Student: The target is an ATP-binding membrane protein from Streptococcus suis, and a methionine at the very start of its chain sits right in the site. How does this nanobody meet it? I number each chain sequentially, without an antibody scheme.

Target: MIIWLNGPFGVGKTTLANILHKRIENSYLYDPELLGDFLQHQLPQTVCPEDFQDYSVWRQSTYKIVFNLATKTDKIIIIPMTIYKKEYYQEIIQQLMQDKIPLEHYILLADKTTQPFWNV

Starting nanobody: QVQLQESGGGLVQPGGSLRLSCAASGFTSNTLSMSWVRQAPGEGREWVSSIFVRSGVIFYAKSVKGRFTIARDNVKNTLYLLMDSLKSDDTAVYYCAKSEIIGGTLLTSWGQGTQVTVSS

The two are predicted to dock like this:
């Protein structure tokens, strides 16, 4: 099962992810930004865009890594990551749901939580 | 606002069965999970089972898997724990908990607990 925390930068996604990881004993915190940072540092800017979400290798690798975490472990996978384009959402989050992986997608806003209107 | 109200505890012989109920109010789209947690005399709290509300995914502690069943009645807003094949080690105060994501934080509400005693 996956808990995906989406929302604007600075809304508290990472703080909430750490709280959930502490409270849910059988959980694993996966940070897709670490892969993005690795690709940006390892690769020239002519290969990896300044925004690593625009890099298809990052999107495909993130999908594959999360798929393997969810299918090869019995852990609850917690993912604090902003996905801001519908196409990127379709390639990662929607694809995981189409693969029948249980996934709860939360869009954090300042004083409320909602589901994305393009999904559900 | 009524929080959480557990009932159905009592004294039972080893191998017996009990059904715990947790009446809850104010289920919202922000509800992450409903859980059962127990505390034996002189011990810390032990997580028993959880149901994730949006996905319907259920988890059990290894010590109760195959003997206990968590269920939720969405019409009555009631959480159940059906306990079968009870052992003396199951003697504890059983708490119902509701975890909600509100404004990027996790709020957990607890009931007062119901005593389960498995006597030899």
């Amino acid at each position: 099962m996956i808990i995906w925390l989406n929302g604007p930068f600075g809304v508290g996604k990472t703080t909430l992810a750490n709280i959930l990881h502490k409270r849910i004993e059988n959980s694993y915190l996966y940070d897709p930004e670490l892969l993005g940072d690795f690709l940006q540092h390892q690769l020239p800017q002519t290969v990896c865009p300044e925004d690593f979400q625009d890099y298809s290798v990052w999107r495909q690798s993130t999908y594959k890594i999360v798929f393997n975490l969810a299918t090869k472990t019995d852990k609850i996978i917690i993912i604090p990551m902003t996905i801001y384009k519908k196409e990127y959402y379709q390639e990662i989050i929607q694809q995981l749901m189409q693969d029948k992986i249980p996934l709860e997608h939360y869009i954090l806003l300042a004083d409320k939580t909602t589901q994305p209107f393009w999904n559900v | 606002q009524v929080q959480l109200q557990e009932s159905g505890g009592g004294l039972v012989q080893p191998g017996g069965s009990l059904r715990l109920s947790c009446a809850a109010s104010g289920f919202t789209s922000n509800t992450l999970s409903m859980s059962w947690v127990r505390q034996a005399p002189g011990e810390g709290r032990e997580w028993v089972s959880s149901i994730f509300v949006r996905s319907g995914v259920i988890f059990y502690a290894k010590s109760v898997k195959g003997r206990f069943t968590i269920a939720r009645d969405n019409v009555k807003n009631t959480l159940y724990l059906l306990m079968d094949s009870l052992k003396s080690d199951d003697t504890a105060v059983y708490y119902c908990a509701k975890s909600e994501i509100i404004g990027g934080t996790l709020l957990t509400s607890w009931g007062q607990g119901t005593q389960v005693t498995v006597s030899s």

Tutor: The structures and outcomes here all come from computational prediction, and none is measured. That methionine, target M1, touches F52, V57 and F59 of the binder's CDR2 loop. Nearby, binder R54 and S55 hydrogen-bond to the target strand carrying E104. From CDR3, binder I101 and L106 rest against the target helix running through L16, I19, L20 and R23.

Student: What does V57→I do in the binder?

Tutor: It is expected to hurt. Valine lies against target M1 and P102, whereas the isoleucine mutant cannot be placed reliably. Isoleucine is only one carbon larger, so room may be limited here. The starting design remains the running best.

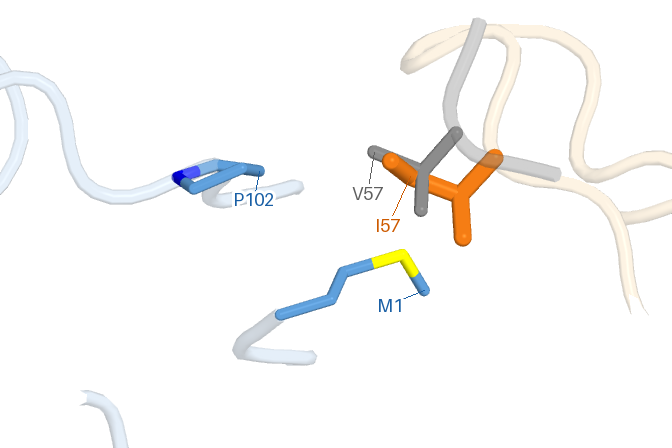
Binder V57→I beside target M1 and P102, with the old side chain gray, the new one orange and target residues blue. The close-ups each come from a single predicted structure, whose polar contacts are dashed; the discussion ignores those that don't recur across predictions.

Student: And G104→S, in CDR3?

Tutor: That substitution is expected to help, and it enters the running best. Glycine only grazes target G12, L16 and L108, while serine settles against G12. A small side chain may fill spare space and make the loop less floppy.

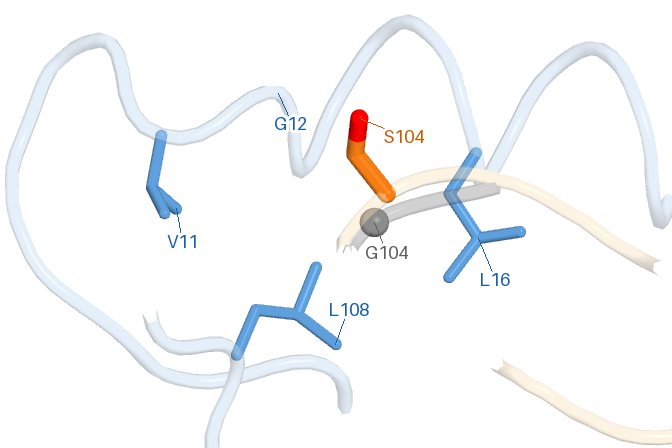
Binder G104→S among target V11, G12, L16 and L108.

Student: What about F52→V together with F59→M?

Tutor: The pair is expected to hurt badly. Both binder rings cover target M1 and I76, with F52 also reaching target I24, and the mutant has no convincing bound arrangement. Broad aromatic faces probably suit this hydrophobic patch, though I cannot divide the blame between the substitutions.

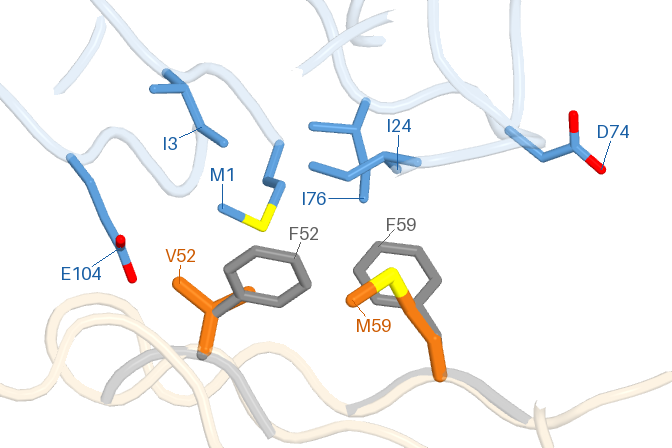
Binder F52→V and F59→M, overlaid on the earlier pose, with target M1, I24 and I76.

Student: How does L106→Q fare?

Tutor: It is expected to hurt a great deal. Binder L106 nestles against I19, L20 and R23 on the target helix, and with glutamine the nanobody's placement becomes uncertain. A polar amide would probably shed water there without finding hydrogen bonds to compensate.

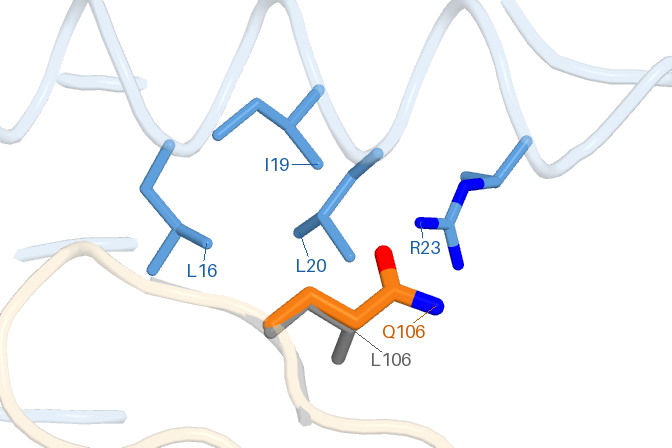
Binder L106→Q, overlaid on the earlier pose, with target L16, I19, L20 and R23.

Student: Suppose F52→V comes with T105→P.

Tutor: This mutant is expected to hurt severely. Binder F52 contacts target M1, I24 and I76, while T105 merely brushes target L16; after the change, no dependable complex emerges. Losing the ring is a plausible cause, but proline could also distort CDR3.

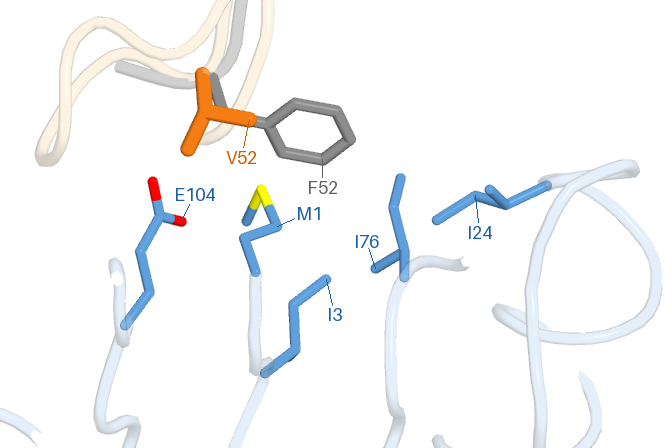
Binder F52→V, overlaid on the earlier pose, near target M1, I3, I24 and I76.

Student: What happens with S55→K and L106→V?

Tutor: Together they are expected to hurt greatly. Binder S55 hydrogen-bonds to target E104 and binder L106 leans on the helix, but the mutant's contacts cannot be trusted. Lysine is much longer than serine and valine is shorter than leucine, so either could spoil the fit.

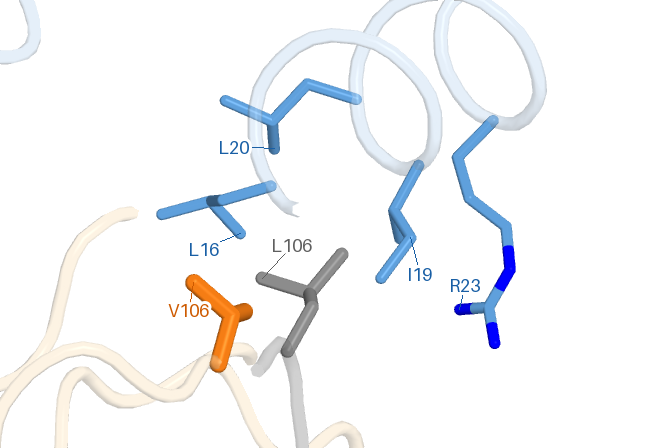
Binder L106→V, overlaid on the earlier pose, facing target I19, L20 and R23.

Student: And S55→K alone?

Tutor: Even alone, it is expected to hurt greatly. Serine sits against target E104 and hydrogen-bonds to it through both backbone and side chain; with lysine, no clear docking position appears. A positive charge near glutamate sounds attractive, but the short, close hydrogen bond seems to matter more.

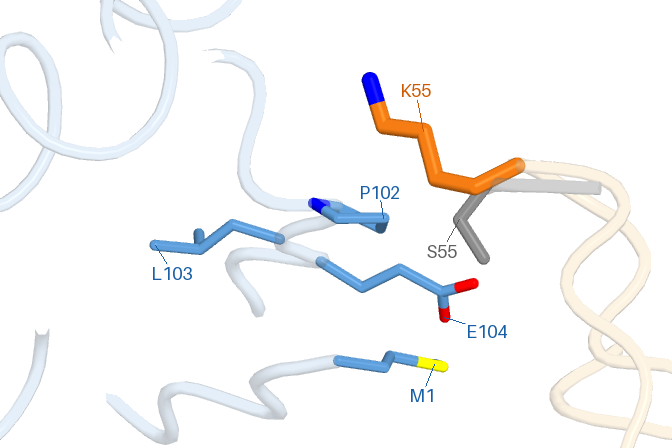
Binder S55→K beside target P102, L103 and E104.

Student: What does L106→I do?

Tutor: It is expected to hurt, though less than glutamine. Isoleucine keeps leucine's contacts with target I19, L20 and R23 and adds L16, so the contacts alone do not explain the result. Branching closer to the backbone may fit less comfortably.

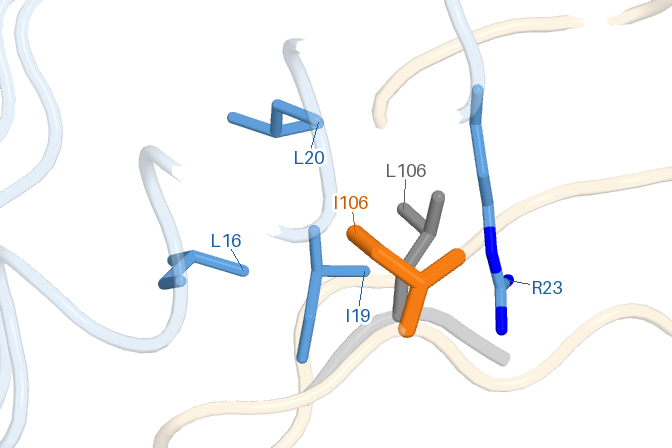
Binder L106→I against target L16, I19, L20 and R23.

Student: How about F52→V with R54→K?

Tutor: That combination is expected to hurt heavily. Binder F52 covers the patch around target M1, while R54 lies against target E104 and Y106 and hydrogen-bonds to E104 and the backbone of target H105. The mutant finds no reliable seat. Lysine keeps the charge but lacks arginine's flat hydrogen-bonding group, although its share of the damage is unknown.

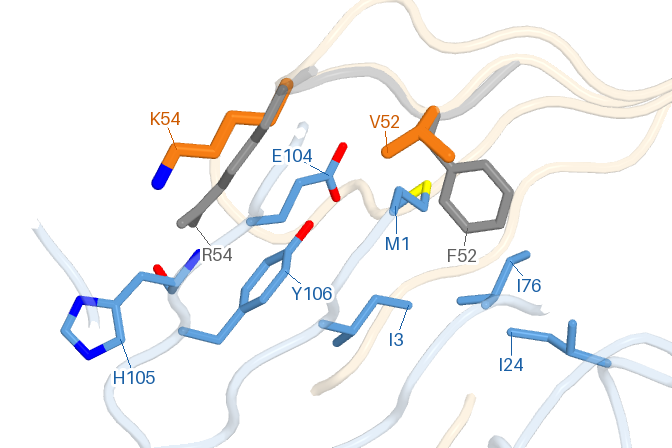
Binder F52→V and R54→K, overlaid on the earlier pose, with target M1, I76, E104, H105 and Y106.

Student: What comes of T108→G?

Tutor: It is expected to make little difference. In the running best, binder T108 only skims target R23, and glycine just skims target F117, so little seems at stake. Binder S104 gains a hydrogen bond to the backbone of target V11, with no net benefit. The running best still carries only G104→S.

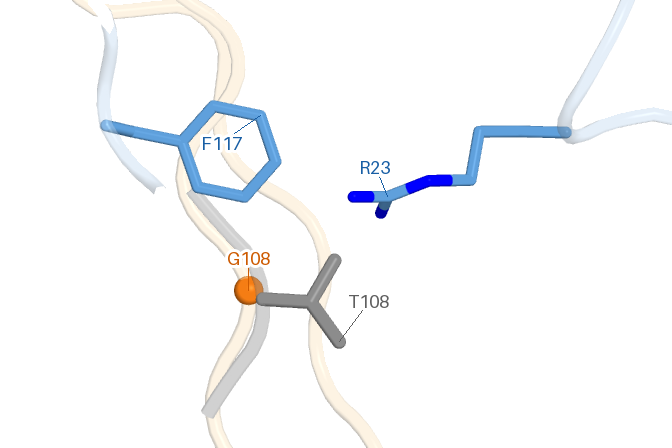
Binder T108→G with target R23 and F117.

Student: And S55→H?

Tutor: Histidine is expected to hurt sharply. Where serine holds target E104 by hydrogen bonds, this mutant yields no credible interface. Taken with lysine, that suggests a spot too tight for large side chains, even polar ones.

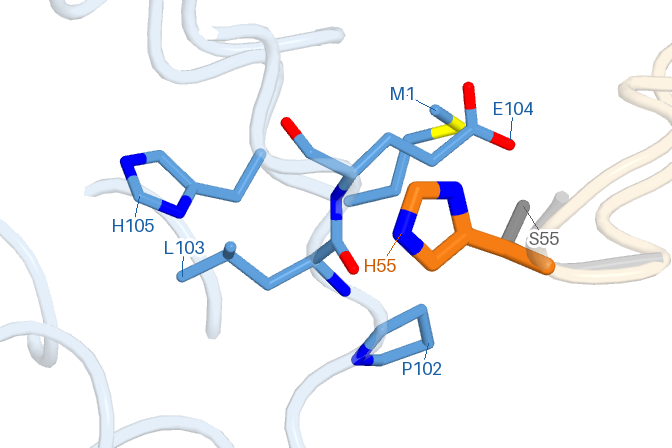
Binder S55→H, overlaid on the earlier pose, near target P102, E104 and H105.

Student: What is the effect of I101→F?

Tutor: The substitution is expected to hurt. Binder I101 fits against target L16 and Y106, bridging helix and strand, and phenylalanine leaves the binding geometry unresolved. Both side chains are hydrophobic, so the ring's size or shape is the likelier problem.

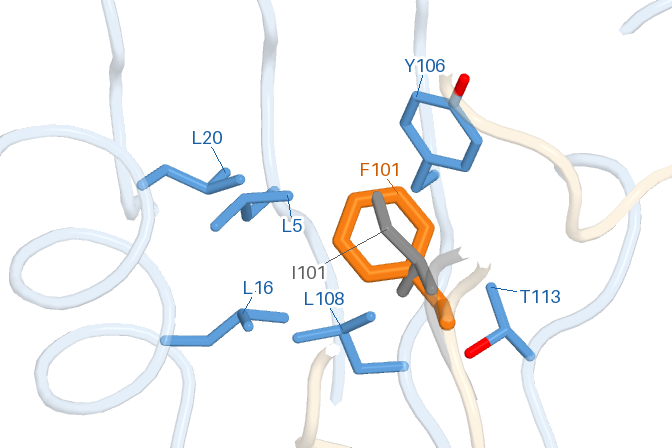
Binder I101→F among target L5, L16, L20 and Y106.

Student: What if R54→V is paired with T105→M?

Tutor: This pair is expected to hurt a lot, and it leaves no trustworthy placement. Valine could hardly reproduce arginine's reach along target E104, H105 and Y106. Binder T105 has only a glancing contact with target L16, which makes R54→V the stronger suspect, but neither substitution is isolated.

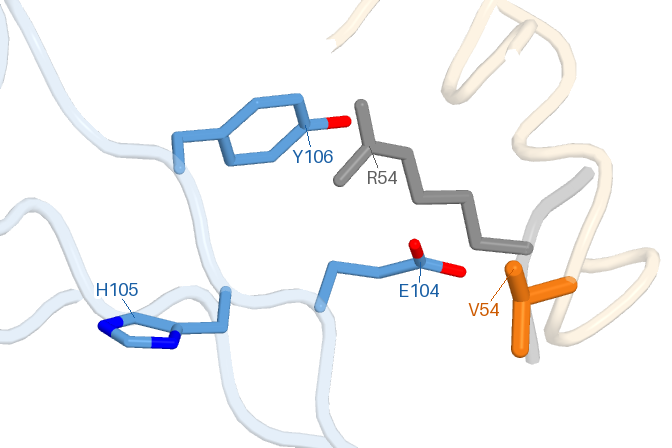
Binder R54→V beside target E104, H105 and Y106.

Student: How does F52→M turn out?

Tutor: It is expected to hurt severely. Phenylalanine spans target M1, I24 and I76, while the methionine mutant has no well-defined position on the target. Here binder position 52 changes alone, and the result suggests that a flexible hydrophobic chain cannot stand in for the rigid ring.

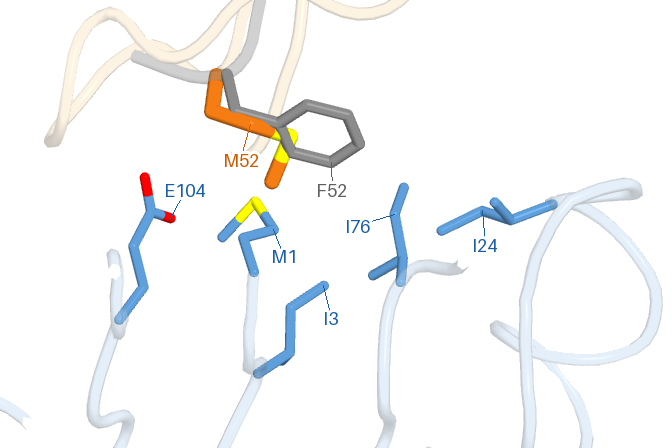
Binder F52→M among target M1, I3, I24 and I76.

Student: And V57→S?

Tutor: Serine is expected to help, and it joins G104→S in the running best. It touches target M1 and P102 more lightly than valine does. Meanwhile, binder G103 gains a backbone-to-backbone hydrogen bond with target L109. Binder S104 trades its contact with target G12 for one with L108 and a hydrogen bond to the V11 backbone. Given the isoleucine result, less bulk at 57 may let the whole nanobody settle better.

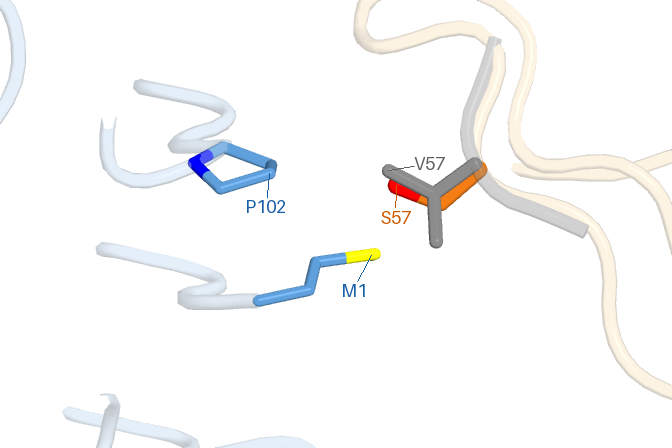
Binder V57→S beside target M1 and P102.

Student: What about V53→F with S99→M?

Tutor: They are expected to help, and both are carried forward. Binder position 53 only grazes target E104, before and after. Binder S99 has no consistent target contact, whereas methionine brushes target R23 and I24, and the binder's framework W47 now rests on target E25. Such light contacts do not clearly explain the gain, and neither substitution can take the credit alone.

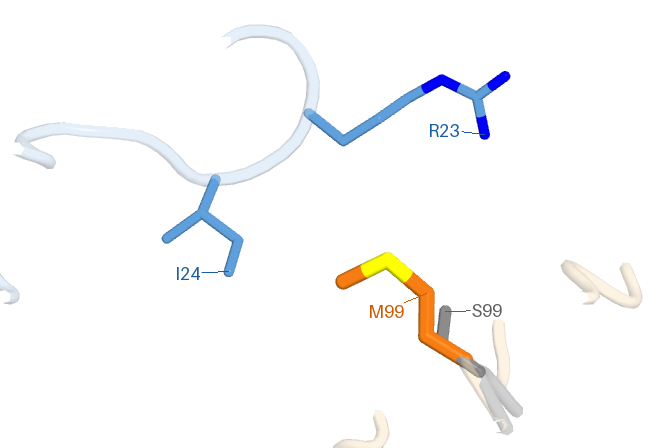
Binder S99→M near target R23 and I24.

Student: Which design is best overall?

Tutor: The one carrying V53→F, V57→S, S99→M and G104→S: QVQLQESGGGLVQPGGSLRLSCAASGFTSNTLSMSWVRQAPGEGREWVSSIFFRSGSIFYAKSVKGRFTIARDNVKNTLYLLMDSLKSDDTAVYYCAKMEIIGSTLLTSWGQGTQVTVSS

It is predicted to be far better than the start, with moderate confidence in its modelled interface.

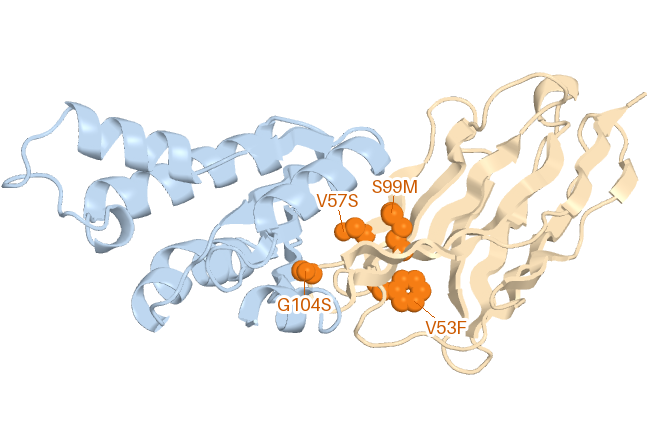
The final complex, with the target pale blue, the binder pale orange and side chains that differ from the start as orange spheres.

Student: So what does this target want from a binder?

Tutor: The predictions favor aromatic cover for the patch around target M1, I24 and I76, supplied by binder F52 and F59, with the clearer evidence for F52. Along the target strand at E104, they favor binder R54's long hydrogen-bonding reach, though it is never changed alone, and a small serine at 55. Against the target helix, they favor aliphatic side chains of a particular shape: isoleucine at binder 101 and leucine at 106.

Around that core, they prefer serine at binder 57 and 104, and F53 with M99 as a pair. In the binder, they argue against removing the ring at 52, adding bulk at 55, 57 or 101, and putting a polar or beta-branched side chain at 106.